Substitutions in a nanobody designed against primosomal replication protein N

The target was primosomal replication protein N, with the sequence: MNKVHLTAQVVECKPLRYTPAGIPVLELALAHESELIEGGRPRRVEMLVNAVVVGDLAGRLEREALGRSIRIEGFLAPTRKGSSRLRLHIQQAAIAREGDEGGPAGQPQV

The starting nanobody, numbered sequentially rather than by an antibody scheme, was: EVQLLESGGGEVQPGGSLRLSCAASGFRLSLAIMSWYRQAPGKQREWVSTIRYFDDIEYAESVKGRFTISRDNAKNTLYLQMSSLRAEDTAVYYCATARARRYASPGGIEMDYWGQGTLVTVKP

The two are predicted to dock like this:
């Protein structure tokens, strides 16, 4: 199992690029802030995540996602074979409603 | 509210060193693009240095090798270590921040918030 669920703000979009087959690729920087419980104690998490999205979703996120919070499903992989640096590969994303990323109904992904 | 407060300016001899600080509040500078700019009397403001997401750092050619940008995330503070100072480095130095931006050349990034500046004078 290699599955990640993350809510984060899109803080940088690189220009779309394309594979030789014409498939869009978008590289993103994501900013995440939360408070979590770890070992029975609160912990604040503040982090940047390198992400990539491939296919039709890349075009949509490039147009619509900058500055927005998105709910992400994806997987982790090395930036290249053998690297210890990781990148989040986005498989699904929903732009969160204004004001509350995890709203009572969870509407974008419920 | 976002606030940026520069300090550490002053007078220095040519060839000397000075460290500028920019205390940030209202946001986490580790999750933002941070830049130094400067403005000499009668000149337009010019870009000096930027630290981007993932600590991607760039310098203007005129300061490369002499200035070092850094940040202390625990103190939420940005620094500019200046050395080998010259008369042409005399200026008011500003720190600035932006959050969500399309990728662009560092001097081309439009900044959202600015500090009030700190004066650096390099004596003749």
């Amino acid at each position: 199992m290699n599955k990640v669920h993350l809510t984060a703000q899109v803080v940088e979009c690189k220009p779309l690029r394309y594979t030789p087959a014409g498939i869009p690729v978008l590289e993103l920087a994501l900013a995440h802030e939360s408070e979590l419980i770890e070992g029975g104690r609160p912990r604040r998490v503040e982090m940047l995540v390198n992400a990539v999205v491939v296919g039709d979703l890349a075009g949509r996120l490039e147009r619509e996602a900058l500055g927005r919070s998105i709910r992400i499903e994806g997987f982790l992989a090395p930036t290249r074979k053998g690297s210890s640096r990781l990148r989040l590969h986005i498989q699904q994303a929903a732009i969160a409603r204004e004001g509350d990323e995890g709203g009572p109904a969870g509407q974008p992904q419920v | 509210e976002v606030q940026l407060l520069e300090s550490g300016g002053g007078e220095v001899q040519p060839g000397g060193s000075l460290r500028l600080s920019c205390a940030a509040s209202g946001f986490r500078l580790s999750l933002a693009i941070m830049s130094w700019y400067r403005q000499a009397p009668g000149k337009q403001r010019e870009w000096v240095s930027t630290i981007r997401y993932f600590d991607d750092i760039e310098y203007a050619e005129s300061v490369k090798g002499r200035f070092t940008i850094s940040r202390d995330n625990a103190k939420n503070t940005l620094y500019l270590q200046m050395s080998s100072l010259r008369a042409e480095d005399t200026a008011v130095y500003y720190c600035a921040t932006a959050r969500a931006r399309r990728y662009a050349s560092p001097g081309g990034i439009e900044m959202d918030y600015w500090g009030q500046g700190t004066l650096v004078t390099v004596k003749p």

All structures and changes in binding were predicted by computation, and none was checked by measurement.

The first trial combined R28G, L31I, R52Q and Y103Q, after which the complex was predicted to be far less stable than with the starting design, the initial baseline. In that design, binder Arg28 formed a salt bridge with target Glu46, and binder Leu31 lay against target Ala31, Glu33, Met47 and Leu48. Binder Tyr103 rested on target Glu12 and Lys14 and made a backbone hydrogen bond with Cys13, while binder Arg52 only grazed Glu12. The variant could not be placed reliably, and no single substitution could be blamed.

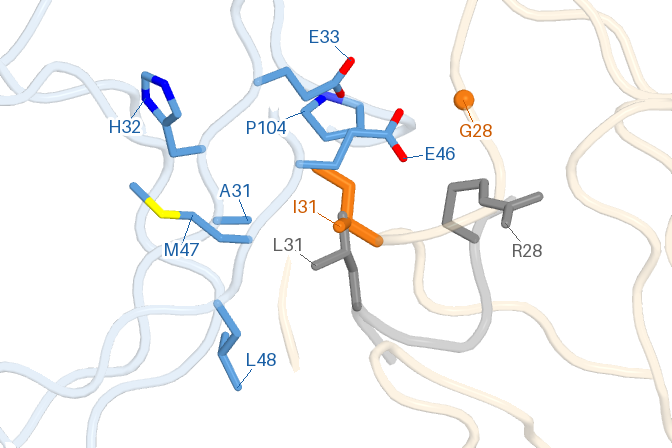
L31I and R28G near target Glu46, Met47 and Leu48, with old side chains in gray, new ones in orange and target residues in blue. Only one of the repeated predictions is pictured each time, with dashes for its possible hydrogen bonds; the discussion ignores those that don't recur across predictions.

In the second trial, the L31Y variant was predicted to perform far worse than the baseline. No dependable binding arrangement emerged, which suggested that the target patch around Met47 and Leu48 accommodated leucine more readily than a larger, rigid aromatic ring.

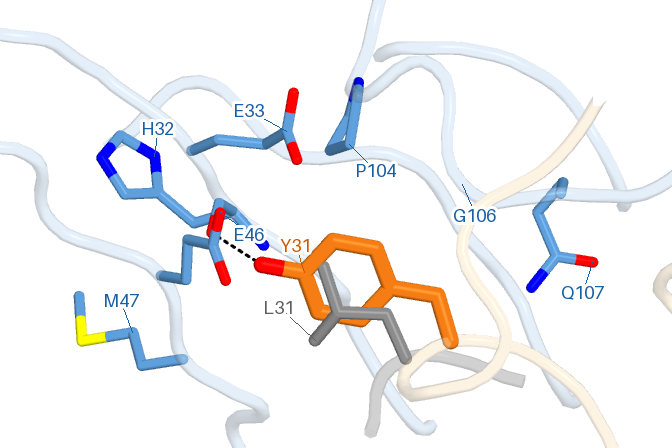
L31Y near target His32, Glu33, Glu46 and Met47.

After R99M, the third trial, predicted binding was reduced. Binder Arg99 had only brushed target Val11, methionine made no lasting contact, and neighbouring Ala100 lost its packing against target Leu66. Although binder Tyr53 gained contact with target Ala29, the arginine may have helped to position CDR3, the third binding loop.

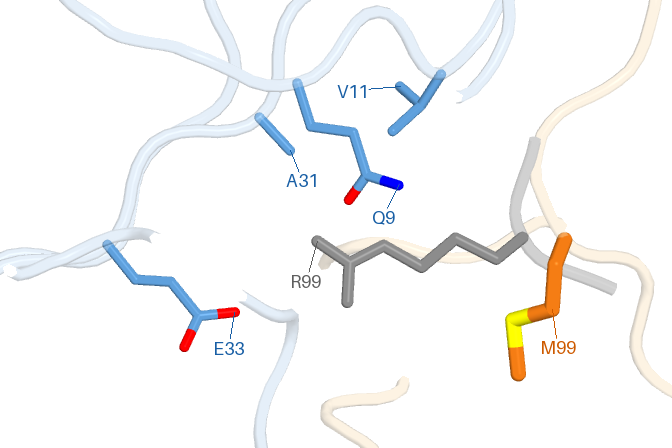
R99M near target Gln9, Val11, Ala31 and Glu33.

Following Y53W in the fourth trial, the modelled complex was less stable. Tryptophan at this CDR2 position met the same target residues as tyrosine, namely Val11, Glu12 and Leu48, and binder Arg102 gained contact with target Leu66. These contacts did not explain the decline.

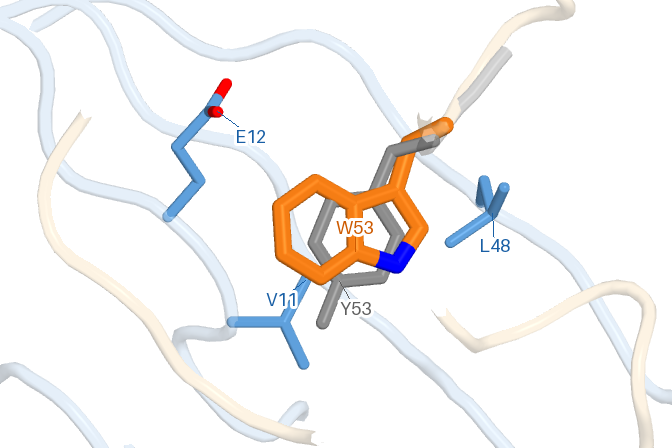
Y53W near target Val11, Glu12 and Leu48.

The S105P variant of the fifth trial was predicted to outperform the baseline and replaced it. Neither serine nor proline at this CDR3 position held a contact with the target, but binder Tyr53 now reached target Ala29. That contact had also appeared with the unfavorable R99M, so a likelier explanation was that proline restricted the loop to a useful shape.

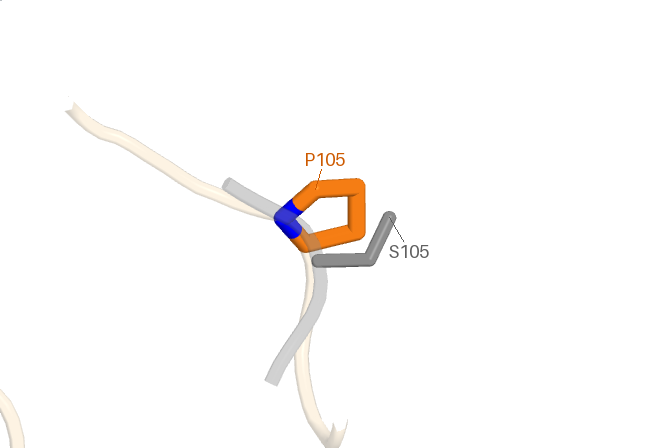
S105P, with no target residue close enough to be drawn.

The sixth trial introduced L31Y, R99L, A100V and R101V, and predicted binding fell sharply. In the baseline, binder Ala100 sat against target Val11 and Leu66, and the backbone of binder Arg101 paired with that of Val11. The variant gave no trustworthy pose for comparison. L31Y had been similarly damaging alone, so little could be learned about the other substitutions.

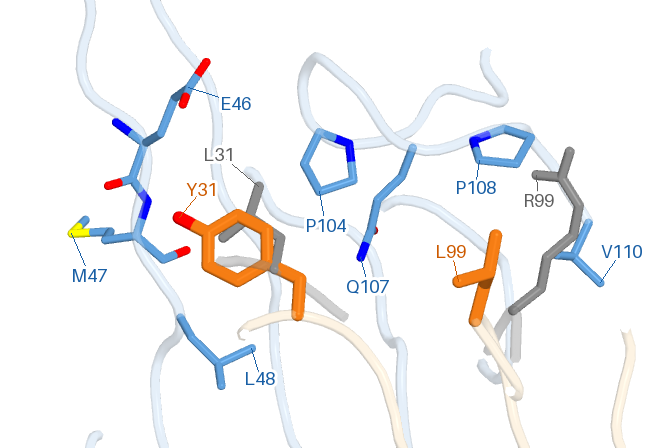
L31Y and R99L near target Met47, Leu48, Gln107 and Pro108.

Following Y103R in the seventh trial, the complex was predicted to be less stable. The tyrosine's packing on target Glu12 and Lys14 and its backbone bond to Cys13 gave way to a marginal contact with Cys13. Binder Tyr53 and Phe54 also lost contact with target Ala29, and Tyr53 lost a hydrogen bond to the backbone of target Val11. A ring lying along the aliphatic parts of charged side chains may have steadied the wider interface.

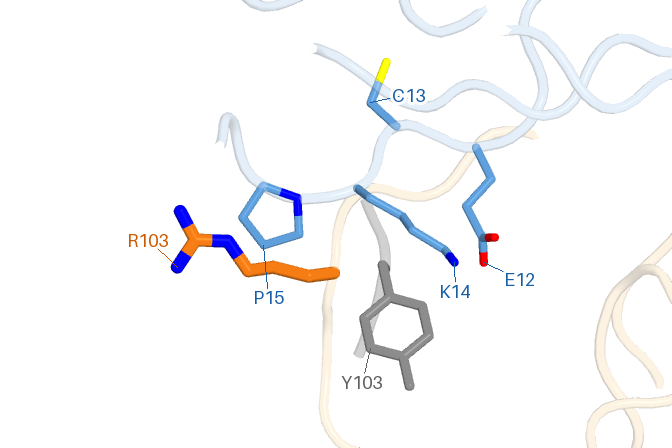
Y103R near target Glu12, Cys13, Lys14 and Pro15.

In the eighth trial, a variant carrying R101N, G107H, G108E and E110P performed better in the prediction and became the baseline. Binder Asn101 kept the backbone hydrogen bond to target Val11, while the other three CDR3 positions had no persistent target contact before or after. Replacing glycines and adding proline could have stiffened the loop, but the contacts offered no explanation and no substitution was tested alone.

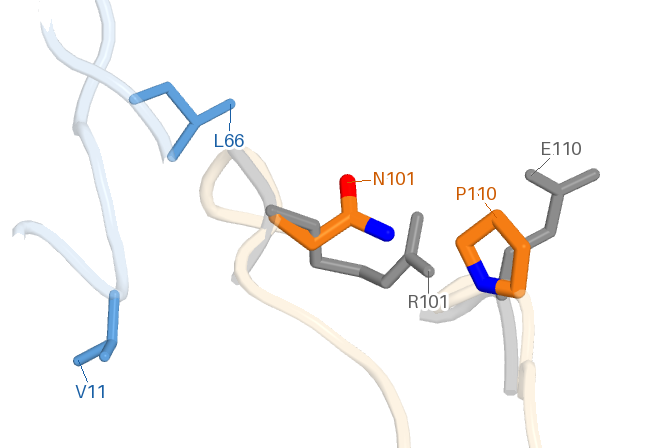
R101N and E110P, shown with target Val11 and Leu66.

Predicted binding was essentially unchanged after D56E, the ninth trial, and the substitution was not kept. Neither acidic residue engaged the target steadily from this CDR2 position, so the extra methylene group apparently mattered little.

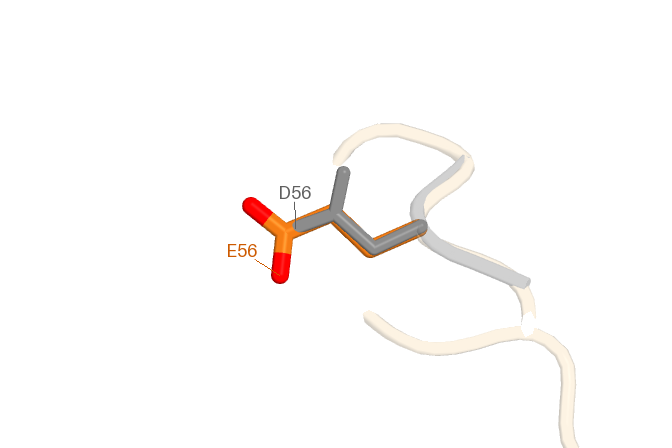
D56E, with no target residue within drawing distance.

Following S30K, Y53F, A100V and Y103K in the tenth trial, the modelled complex was far less stable. Binder Phe53 lacked the tyrosine's hydrogen bond to target Val11 and its contact with Ala29. Binder Lys103 gave up the packing on target Glu12 and Lys14 and the backbone bond to Cys13, and formed a salt bridge with target Glu62. The pose shifted, and binder Arg52 and Arg102 lost their respective salt bridges to target Glu12 and Glu62. New contacts, including binder Lys30 with the backbone of target Glu46 and binder Val100 with target Gly67, evidently did not compensate. Lys103 may have competed with Arg102, although its effect was not isolated.

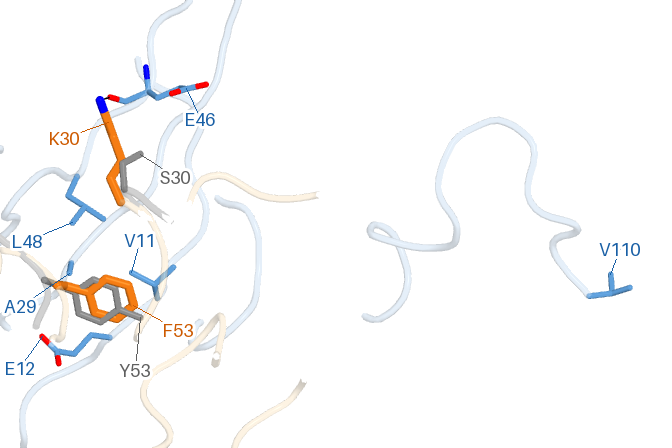
Y53F and S30K near target Val11, Glu12, Ala29 and Glu46.

The eleventh trial applied L31Y to the current baseline, and the variant was predicted to perform far worse. Tyrosine retained the leucine's contacts with target Ala31, Glu46 and Leu48 but lost Glu33 and Met47. The nanobody shifted, and its Arg28 no longer lay against target Glu46, supporting the inference that the ring fitted poorly.

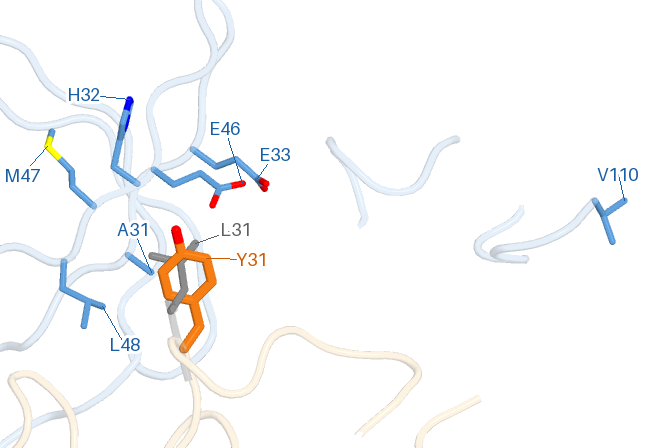
L31Y near target Ala31, Glu33, Glu46, Met47 and Leu48.

After I33M and A104V in the twelfth trial, predicted binding improved, and both entered the baseline. Binder Ile33, in CDR1, had lightly touched target Glu12, and neither new residue made a steady contact. Elsewhere, binder Asn101 gained hydrogen bonds to target Glu12 and the Cys13 backbone, and binder Arg99 reached target Gln109. Binder Leu31 lost contact with target Ala31, and binder Tyr53 lost its bond to target Val11. The benefit seemed indirect, perhaps arising from better seating of CDR3 along the target strand.

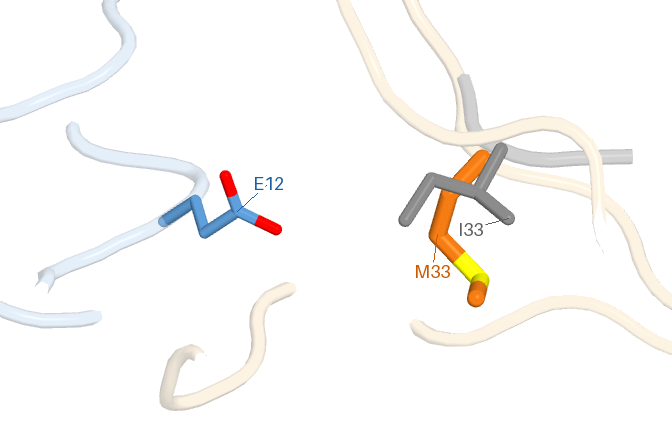
I33M near target Glu12.

Following L31T and R52H in the thirteenth trial, the complex was predicted to be less stable. Binder Thr31 still met target Glu46, Met47 and Leu48, but exchanged Glu33 for Ala31 and lost a backbone hydrogen bond to target Gln107. Binder His52 only skimmed target Glu12, where arginine had formed a salt bridge. Binder Val2 and Arg99 also lost packing on the target's C-terminal tail. The weaker charge pairing, the smaller and more polar residue at position 31, or both could have been responsible.

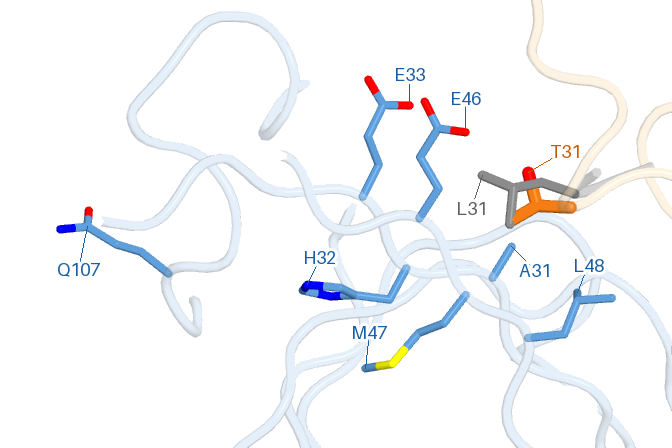
L31T near target Ala31, Glu33, Met47, Leu48 and Gln107.

The F54I variant of the fourteenth trial was predicted to perform far worse than the baseline. Binder Phe54, in CDR2, had covered target Ala29, Leu48, Val49 and Asn50, whereas isoleucine scarcely reached Asn50. Contacts regained by binder Leu31 and Tyr53 did not offset this. Hydrophobicity alone seemed insufficient on these strands, which probably needed the reach and flat face of the ring.

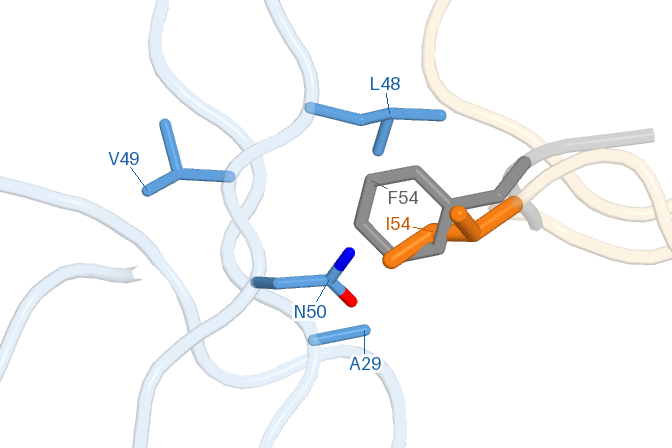
F54I near target Ala29, Leu48, Val49 and Asn50.

Predicted binding stayed about the same after S30K in the fifteenth trial, and the baseline was retained. Lysine at this CDR1 position replaced serine's hydrogen bond to target Glu46 with packing on the same residue. Binder Arg99 lost contact with target Pro108 and Gln109, suggesting that those tail contacts contributed little.

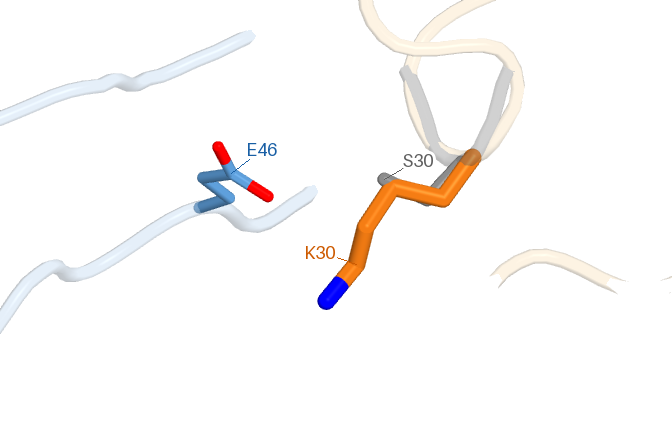
S30K near target Glu46.

Following S30K, R52L, N101V and R102K in the sixteenth trial, the modelled complex was less stable. Binder Leu52 lost the salt bridge to target Glu12, and binder Val101 kept its backbone pairing but merely packed on Glu12 where asparagine had hydrogen bonded. Binder Lys102 preserved the salt bridge with target Glu62 but not the bond to its backbone, and some tail contacts also disappeared. Since S30K alone had been neutral, the polar contacts lost at the other positions were a plausible cause.

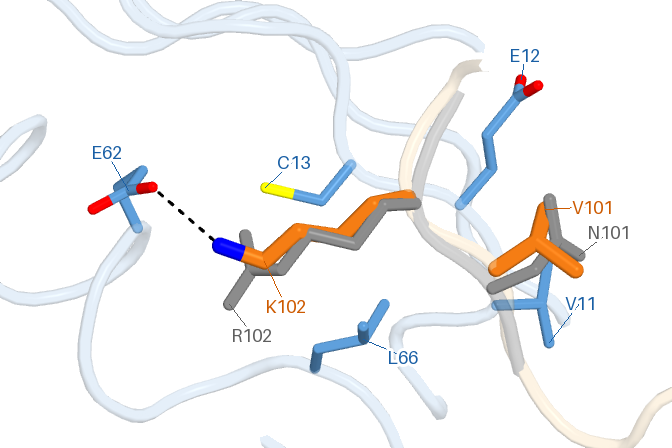
N101V and R102K near target Val11, Glu12, Cys13 and Glu62.

The best design came from the twelfth trial and was predicted to bind far better than the starting nanobody. It carried I33M, R101N, A104V, S105P, G107H, G108E and E110P, giving the sequence: EVQLLESGGGEVQPGGSLRLSCAASGFRLSLAMMSWYRQAPGKQREWVSTIRYFDDIEYAESVKGRFTISRDNAKNTLYLQMSSLRAEDTAVYYCATARANRYVPPHEIPMDYWGQGTLVTVKP

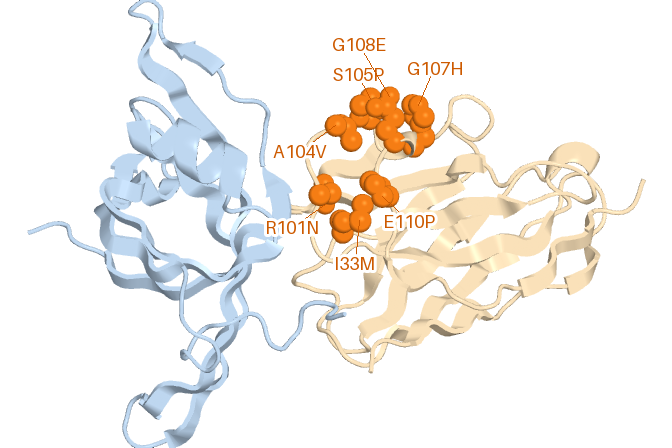
The whole final complex, with the target in pale blue, the binder in pale orange and side chains that differ from the start as orange spheres.

Overall, the predictions favored a binder that covered the target strands around Leu48 with leucine at position 31, tyrosine at 53 and phenylalanine at 54. They favored a CDR3 backbone paired with target Val11 and Cys13 through positions 101 and 103, with the Tyr103 ring lying on target Glu12 and Lys14. Binder arginines 28, 52 and 102 matched target Glu46, Glu12 and Glu62, respectively, although none was varied alone. The changes to avoid were tyrosine at 31, tryptophan at 53, isoleucine at 54, methionine at 99 and arginine at 103. Predicted gains came from preserving the central contacts while altering nearby loop residues, most of which had no steady contact with the target.